Engineer: The target is a Nicotiana reverse transcriptase zinc-binding domain-containing protein, possibly just one domain of it: MVGELRKVTWESIMYGNEARPKAVFITWLQQQDRLLTATRLESWGIQVENNCVMCKEVAETRDHLFAECAVGRQVWKKLMQWLQITWVNMSTWNQMQQWIEQNRKGKTVKANLVKMMFTEYVYAIWIERNNRLFAHKDNTCESMAREIAYSCHVRANSTTRLILQKYRFP

The starting minibinder has 85 residues: DEFDAAEDAIYEKLFNDILDDEDDEEEIFEIDDYFAFSRMFVDDNGDYVLIVFVFDEDGNVLVLEYRLTPDGDITLTRTFRPRRR

Structure prediction before any mutation:
């Protein structure tokens, strides 16, 4: 199962994804749980502070950072509002991943946009986590969501961009 | 801008190398448990450089250096650093 999931996710992330290539790379690592999170460092015997720098409440795992953290959830909520997508409660990584898998199927503009937006979201969360750890610079959830929306707009193909022009970022 | 375009090109090369089954018997990401990170910068010669570090659970490190020169070529240099023991 794990191997099948990684292969399917990897293939889907690659094809038709117009997100920035660096964001695709980070998302590819994120899907495999291969990013340098604090709990993974600890599991390898490296002593680090493991609290999430985004919410400062719980240990930083892949699942927490990208799906369960209040900061990330608020960013994702703003993106759903931007695209006028009915947001369902997603409280775990597995729920978020299943939603992404279901909504990126096919060759529709919506599927392409979901794939690209998720990819830029993962990148934005990872960069923000690094900025807070090493650069002492925090961005707001509003700013993060606006940057993700901007990236999707400038990267999108002509068909998707025409659809995006119908939405205003709140 | 020029940095963004160079970054896109280098990461696209990296990603294509990951996908290509035929280029190398030593696939970059076949390791079962690893983590990786990357850093991009412009060196003193004006080259765009992406360094990717891949750590395995045995303490070995694979270093991938992608370098884009002003003439538009992207080269890959691989360095494997086994654990010191």

Where do they meet?

Analyst: The binder's first helix lies along target P21, K22, F25 and W28, while its first strand and the preceding loop meet target R34, L36 and W44. Every structure and effect here is predicted, with no measurements involved.

Engineer: Consider E12->F/F55->L. Does it raise, lower, or preserve binding?

Analyst: Raises it, by prediction, so this becomes the parent. F12 keeps the glutamate's contact with target P21, plausibly suiting that nonpolar ring better. L55 packs against target L36, whereas phenylalanine only grazed target W44. The pose also shifts, so neither mutation gets sole credit.

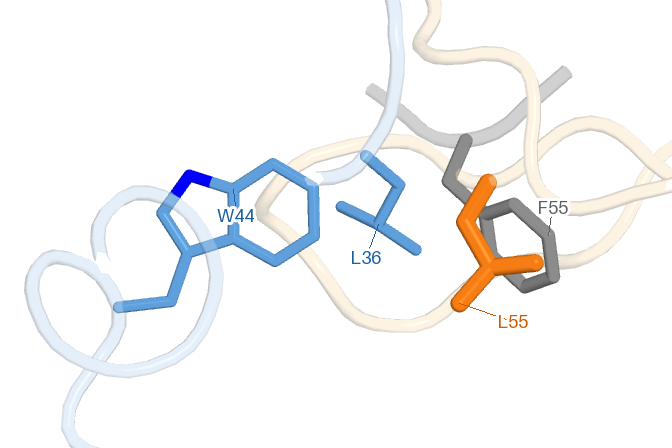
F55->L near target L36 and W44, with the old side chain gray, the new one orange and target residues blue. Throughout, dashed lines are the polar contacts of just the one model drawn; some don't hold up in repeat predictions, and the text doesn't count them.

Engineer: What is your verdict on E7->D/F12->L/E57->V: help, hindrance, or neither?

Analyst: A major predicted hindrance, leaving no reliable pose. In the parent, E7 forms a salt bridge with target K22, while F12 and E57 rest on target P21 and W44. Aspartate may be too short for that bridge, but any of the three could be responsible.

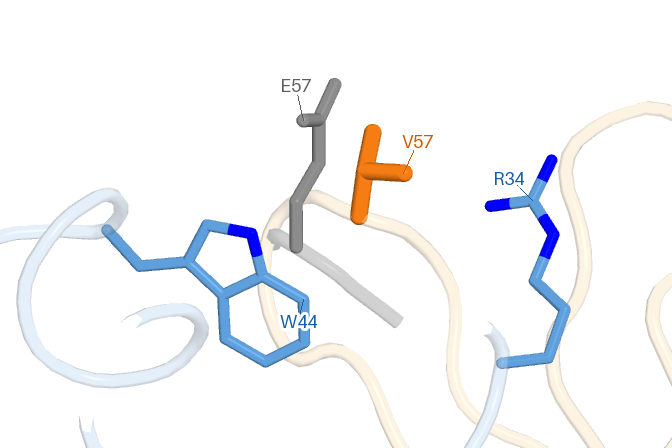
E57->V overlaid on the parent's pose, near target R34 and W44.

Engineer: Which direction does binding move with D8->N/F12->Y/F15->H?

Analyst: Sharply downward in the prediction, with no dependable placement. Asparagine lacks the charge that pairs D8 with target R155. The other mutations add polarity against target P21 and the greasy M14, V24 and F25, which probably suits them poorly.

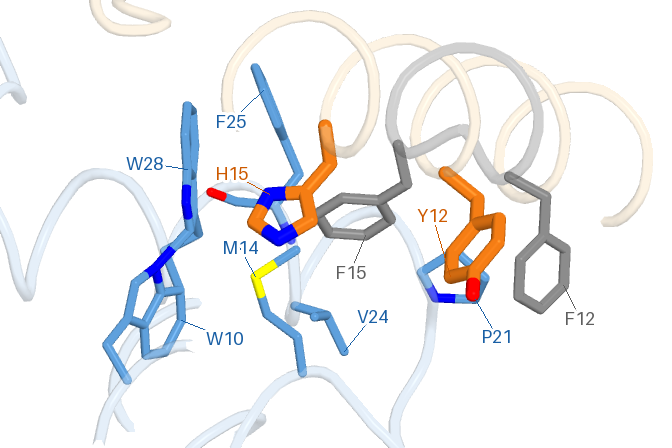
F15->H and F12->Y overlaid on the parent's pose, by target M14, P21, V24 and F25.

Engineer: What happens in the Y34->L/A36->G variant?

Analyst: Predicted binding falls steeply, and the binder sits differently. Y34 hydrogen-bonds to target R34 and R40 and packs against target L36 and W44; leucine holds no steady contact. G36 merely brushes target N130 and F134, and its flexibility may loosen the strand.

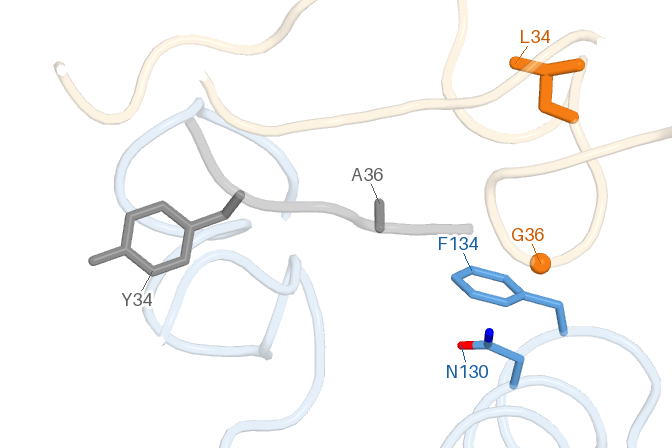
Y34->L/A36->G with the old binder laid onto the new pose, showing target N130 and F134.

Engineer: Suppose someone swapped in F35->L/V52->I. Would that be an upgrade?

Analyst: Yes, a predicted upgrade, and the new parent. Binder L35 keeps the backbone hydrogen bonds to target R34 and L36 and the packing on target L29 and L35, but gives up target F25, I26 and W126. I52 reaches target F25, which valine did not, so the pair may share that surface more comfortably.

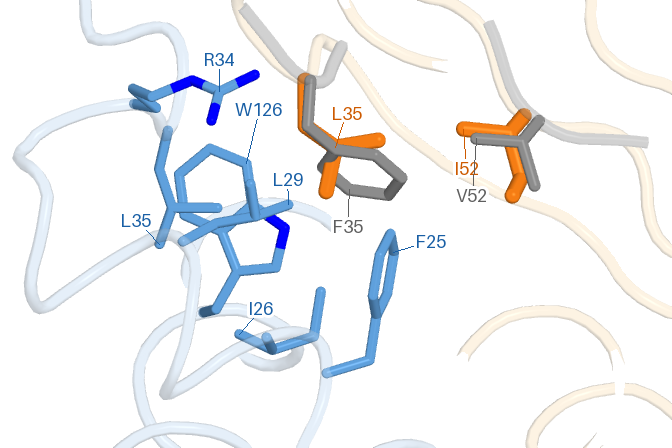
F35->L/V52->I beside target F25, L29, R34 and L35.

Engineer: Consider F29->L/D33->P/Y34->L. Does binding rise, fall, or hold?

Analyst: It is predicted to fall a long way, with a shifted pose. L29 loses the phenylalanine's packing on target F25 and W28, P33 lacks the backbone hydrogen bond to target R34, and L34 retains only target L36. Losing aromatic coverage is a plausible cause.

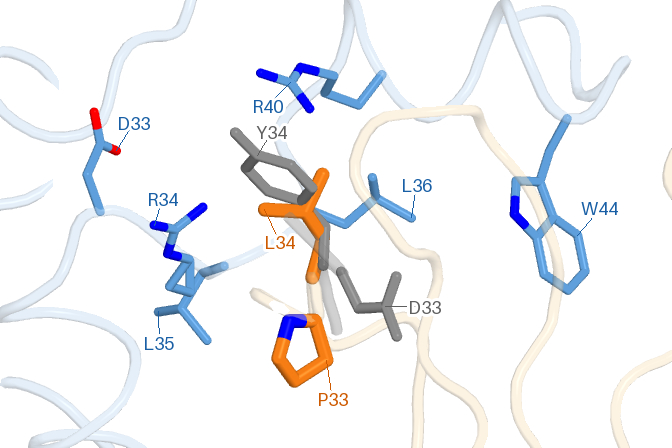
Y34->L and D33->P near target R34, L36, R40 and W44.

Engineer: Is D33->S/D56->S a help or a hindrance?

Analyst: Neither, really, in the model, so the parent stays. S33 only skims target R34, losing a backbone hydrogen bond, and position 56 grazes target W44 either way. Neither acidic side chain appears essential.

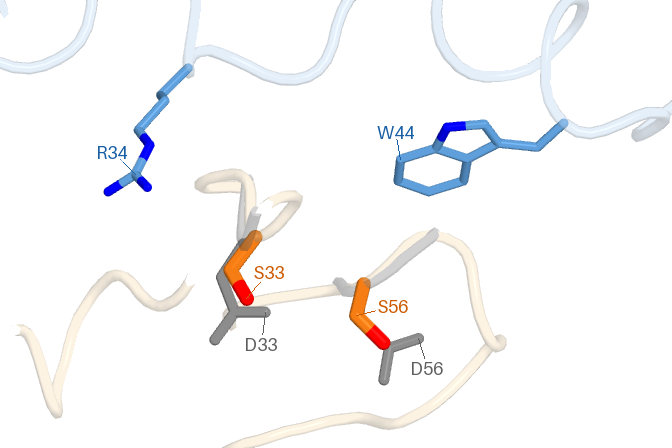
D33->S/D56->S beside target R34 and W44.

Engineer: Which way does E30->R/D33->P move binding?

Analyst: Far downward, as modelled. Both positions lose backbone hydrogen bonds to target R34, and although binder D32 picks up that arginine, binder L35 and I52 lose contacts. Adding positive charge near a target arginine may be unfavorable.

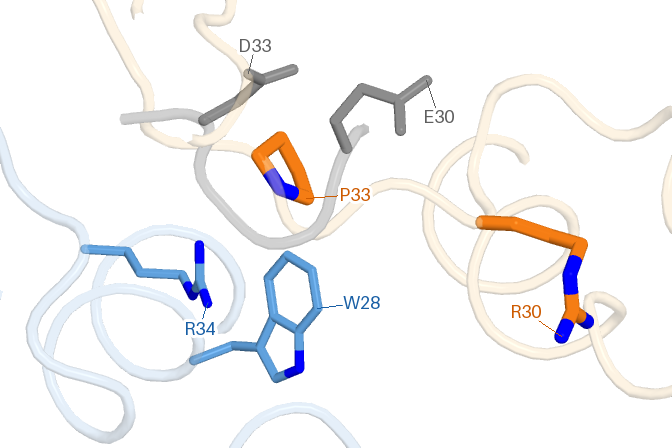
D33->P and E30->R near target W28 and R34.

Engineer: What happens with D8->E/I18->V/R83->S?

Analyst: Binding likely goes down. E8 keeps the salt bridge to target R155, V18 still touches target W28, and position 83 has no steady contact before or after. Binder F12 slips off target P21, but the contacts do not clearly explain the decline.

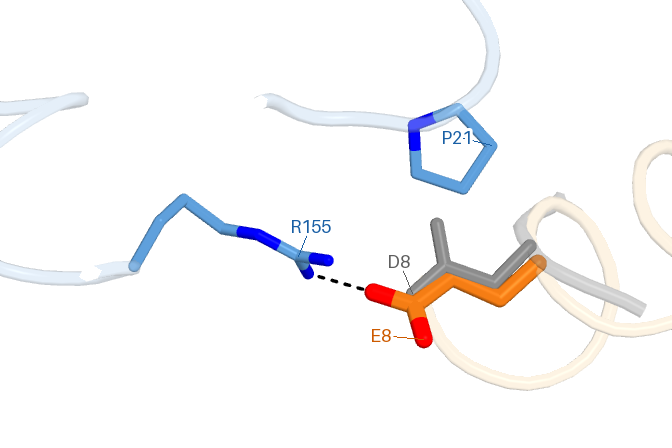
D8->E beside target P21 and R155.

Engineer: Would swapping in L19->E/D32->F/D33->P be an upgrade?

Analyst: Yes, by prediction, and it becomes the parent. E19 keeps the leucine's packing on target W10 and adds a hydrogen bond, an interaction suited to tryptophan's ring NH. F32 makes no steady contact. Here P33 keeps the backbone hydrogen bond to target R34 and packs against it too, so proline's fit seems to depend on its neighbors.

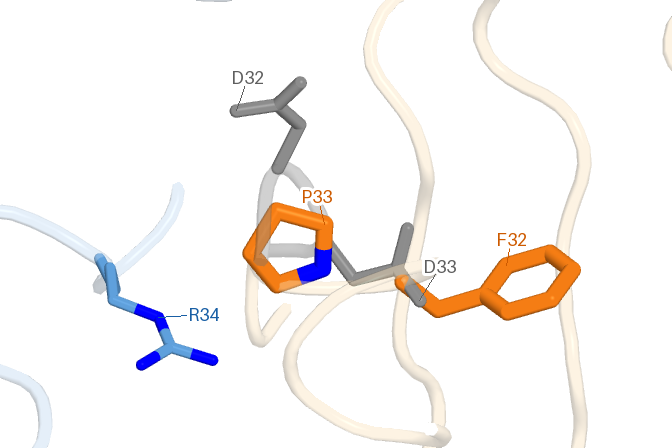
D33->P and D32->F near target R34.

Engineer: Consider E7->R/Y11->F/E57->K. Does it raise, lower, or preserve binding?

Analyst: Lowers it greatly, the model says, and the binder docks differently. R7 trades the salt bridge with target K22 for a hydrogen bond to target H136. F11 leaves target P21, K22 and F25 for F134, and K57 makes only glancing contact. Repulsion from target K22 could contribute.

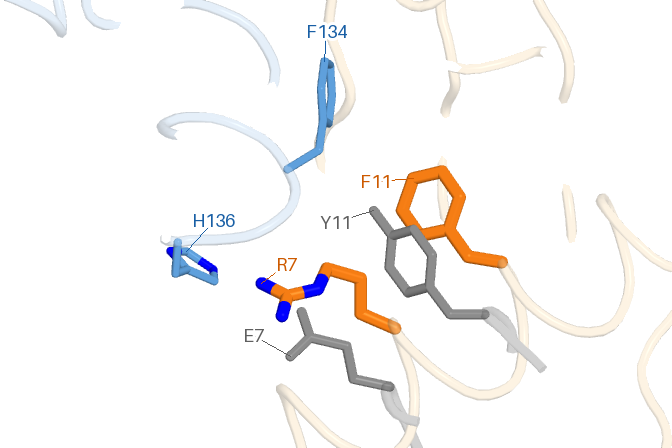
Y11->F and E7->R with the old binder laid onto the new pose, near target F134 and H136.

Engineer: Your verdict on F12->Y/L14->Y?

Analyst: A severe predicted hindrance, with no trustworthy pose. The parent's F12 and L14 pack against target P21 and F25. Added hydroxyls, or extra bulk at 14, may fit those nonpolar surfaces badly.

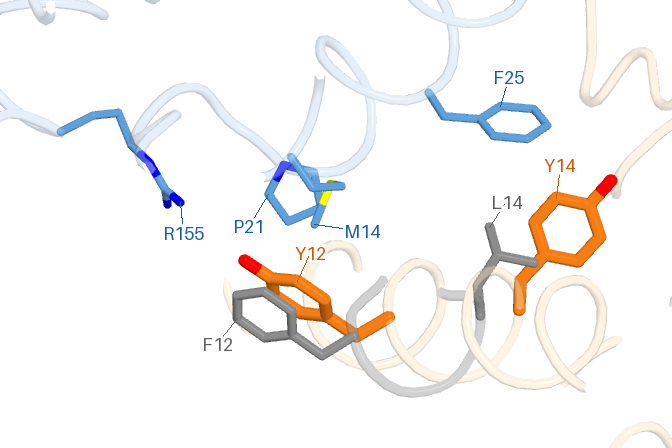
F12->Y/L14->Y near target M14, P21, F25 and R155.

Engineer: Where does binding go with Y11->W/F29->V/A36->E?

Analyst: Steeply downward in the model, and the pose shifts. W11 keeps the tyrosine's partners, but V29 loses target F25 and W28 and the backbone hydrogen bond to target R34. E36 finds no steady partner. Valine may be too small to cover that aromatic patch.

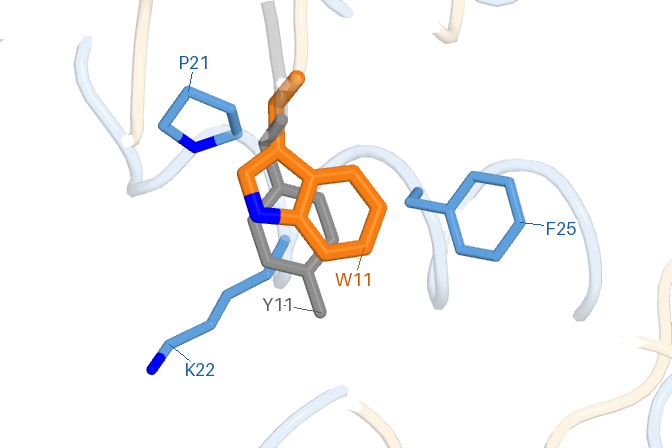
Y11->W against target P21, K22 and F25.

Engineer: What happens in the A36->N/E57->Y variant?

Analyst: Binding likely drops a great deal. N36 packs against target W126 and N130, where alanine made only light contact, and position 57 still just grazes target W44. However, the pose shifts, pulling binder F29 off target F25 and W28 and breaking binder E19's hydrogen bond. Those losses probably outweigh the gain.

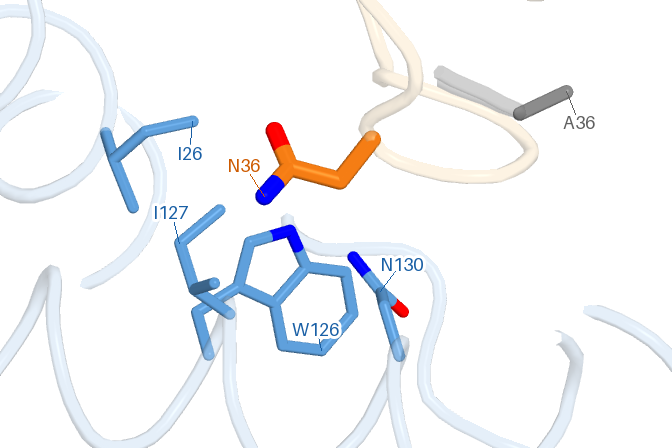
A36->N with the old binder laid onto the new pose, by target W126 and N130.

Engineer: Suppose someone tried D8->Q/E19->G/P33->D. An upgrade?

Analyst: No, a large predicted downgrade, without a credible pose. Glutamine cannot form a salt bridge with target R155, and glycine offers target W10 no side chain and may weaken the helix. Earlier parents tolerate aspartate at 33, making it the weaker suspect.

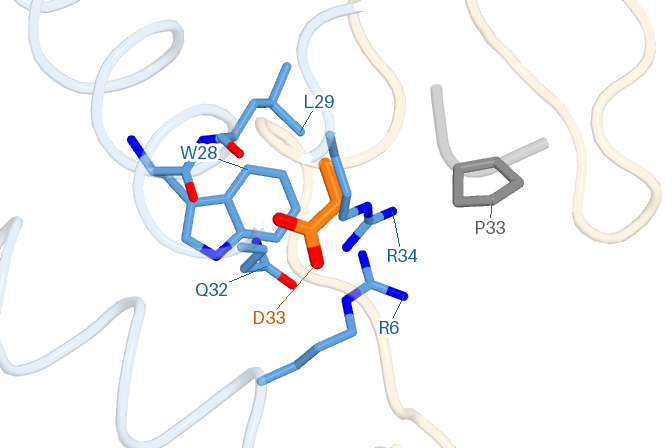
P33->D overlaid on the parent's pose, near target W28, L29 and R34.

Engineer: Consider E26->W/A36->Y. Does binding rise, fall, or hold?

Analyst: It is predicted to hold, and the parent stays. Position 26 loses a faint touch on target K7, while Y36 packs against target L36 and F134. There seems to be room for a ring at 36, though the pair brings no net benefit.

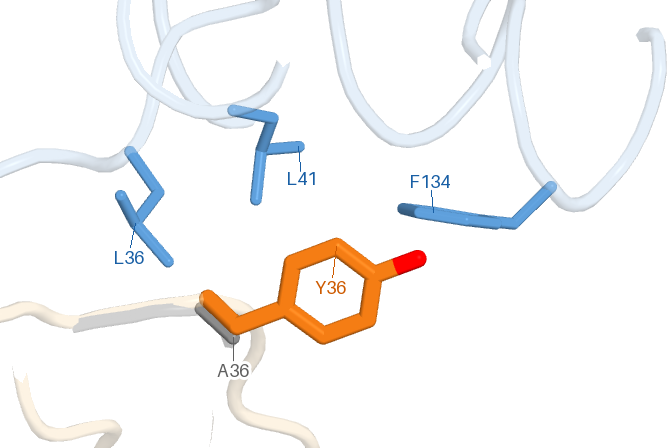
A36->Y beside target L36, L41 and F134.

Engineer: Is E7->A/E19->L a help, a hindrance, or neither?

Analyst: A big hindrance by prediction, with no convincing pose. Alanine cannot pair with target K22, and leucine cannot hydrogen-bond to target W10. Since earlier parents dock with L19, suspicion leans toward position 7, though no variant isolates it.

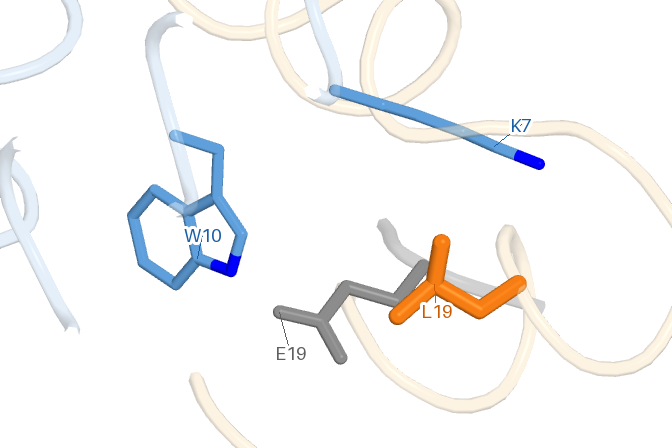
E19->L overlaid on the parent's pose, near target K7 and W10.

Engineer: Which design comes out best, and what does this target want?

Analyst: The one carrying E12->F/L19->E/D32->F/D33->P/F35->L/V52->I/F55->L. It is predicted to bind far better than the start, with a confidently modelled interface: DEFDAAEDAIYFKLFNDIEDDEDDEEEIFEIFPYLAFSRMFVDDNGDYVLIIFVLDEDGNVLVLEYRLTPDGDITLTRTFRPRRR

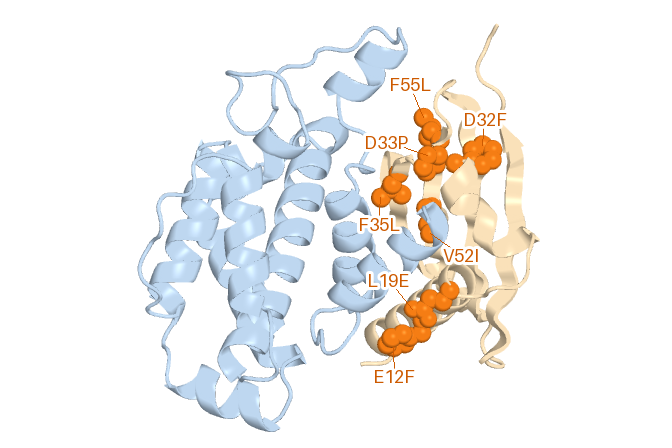
The final complex, target pale blue and binder pale orange, with side chains that differ from the start as orange spheres.

Analyst: The predictions favor a nonpolar core, with binder Y11, F12, L14, F15, I18, F29 and I52 covering the target surface around P21, F25 and W28. Acidic residues flank it: binder E7, D8 and E30 pair with target K22, R155 and R6, and E19 hydrogen-bonds to target W10. Binder P33 and L35 make backbone hydrogen bonds to the target's R34 to L36 loop, while Y34 and L55 pack against target W44.

Because mutations come in groups, the cautions are inferences. The predictions argue against removing or reversing the charge at binder 7, neutralizing 8, adding polarity at 12 or 15, and shrinking the aromatics at 29 or 34.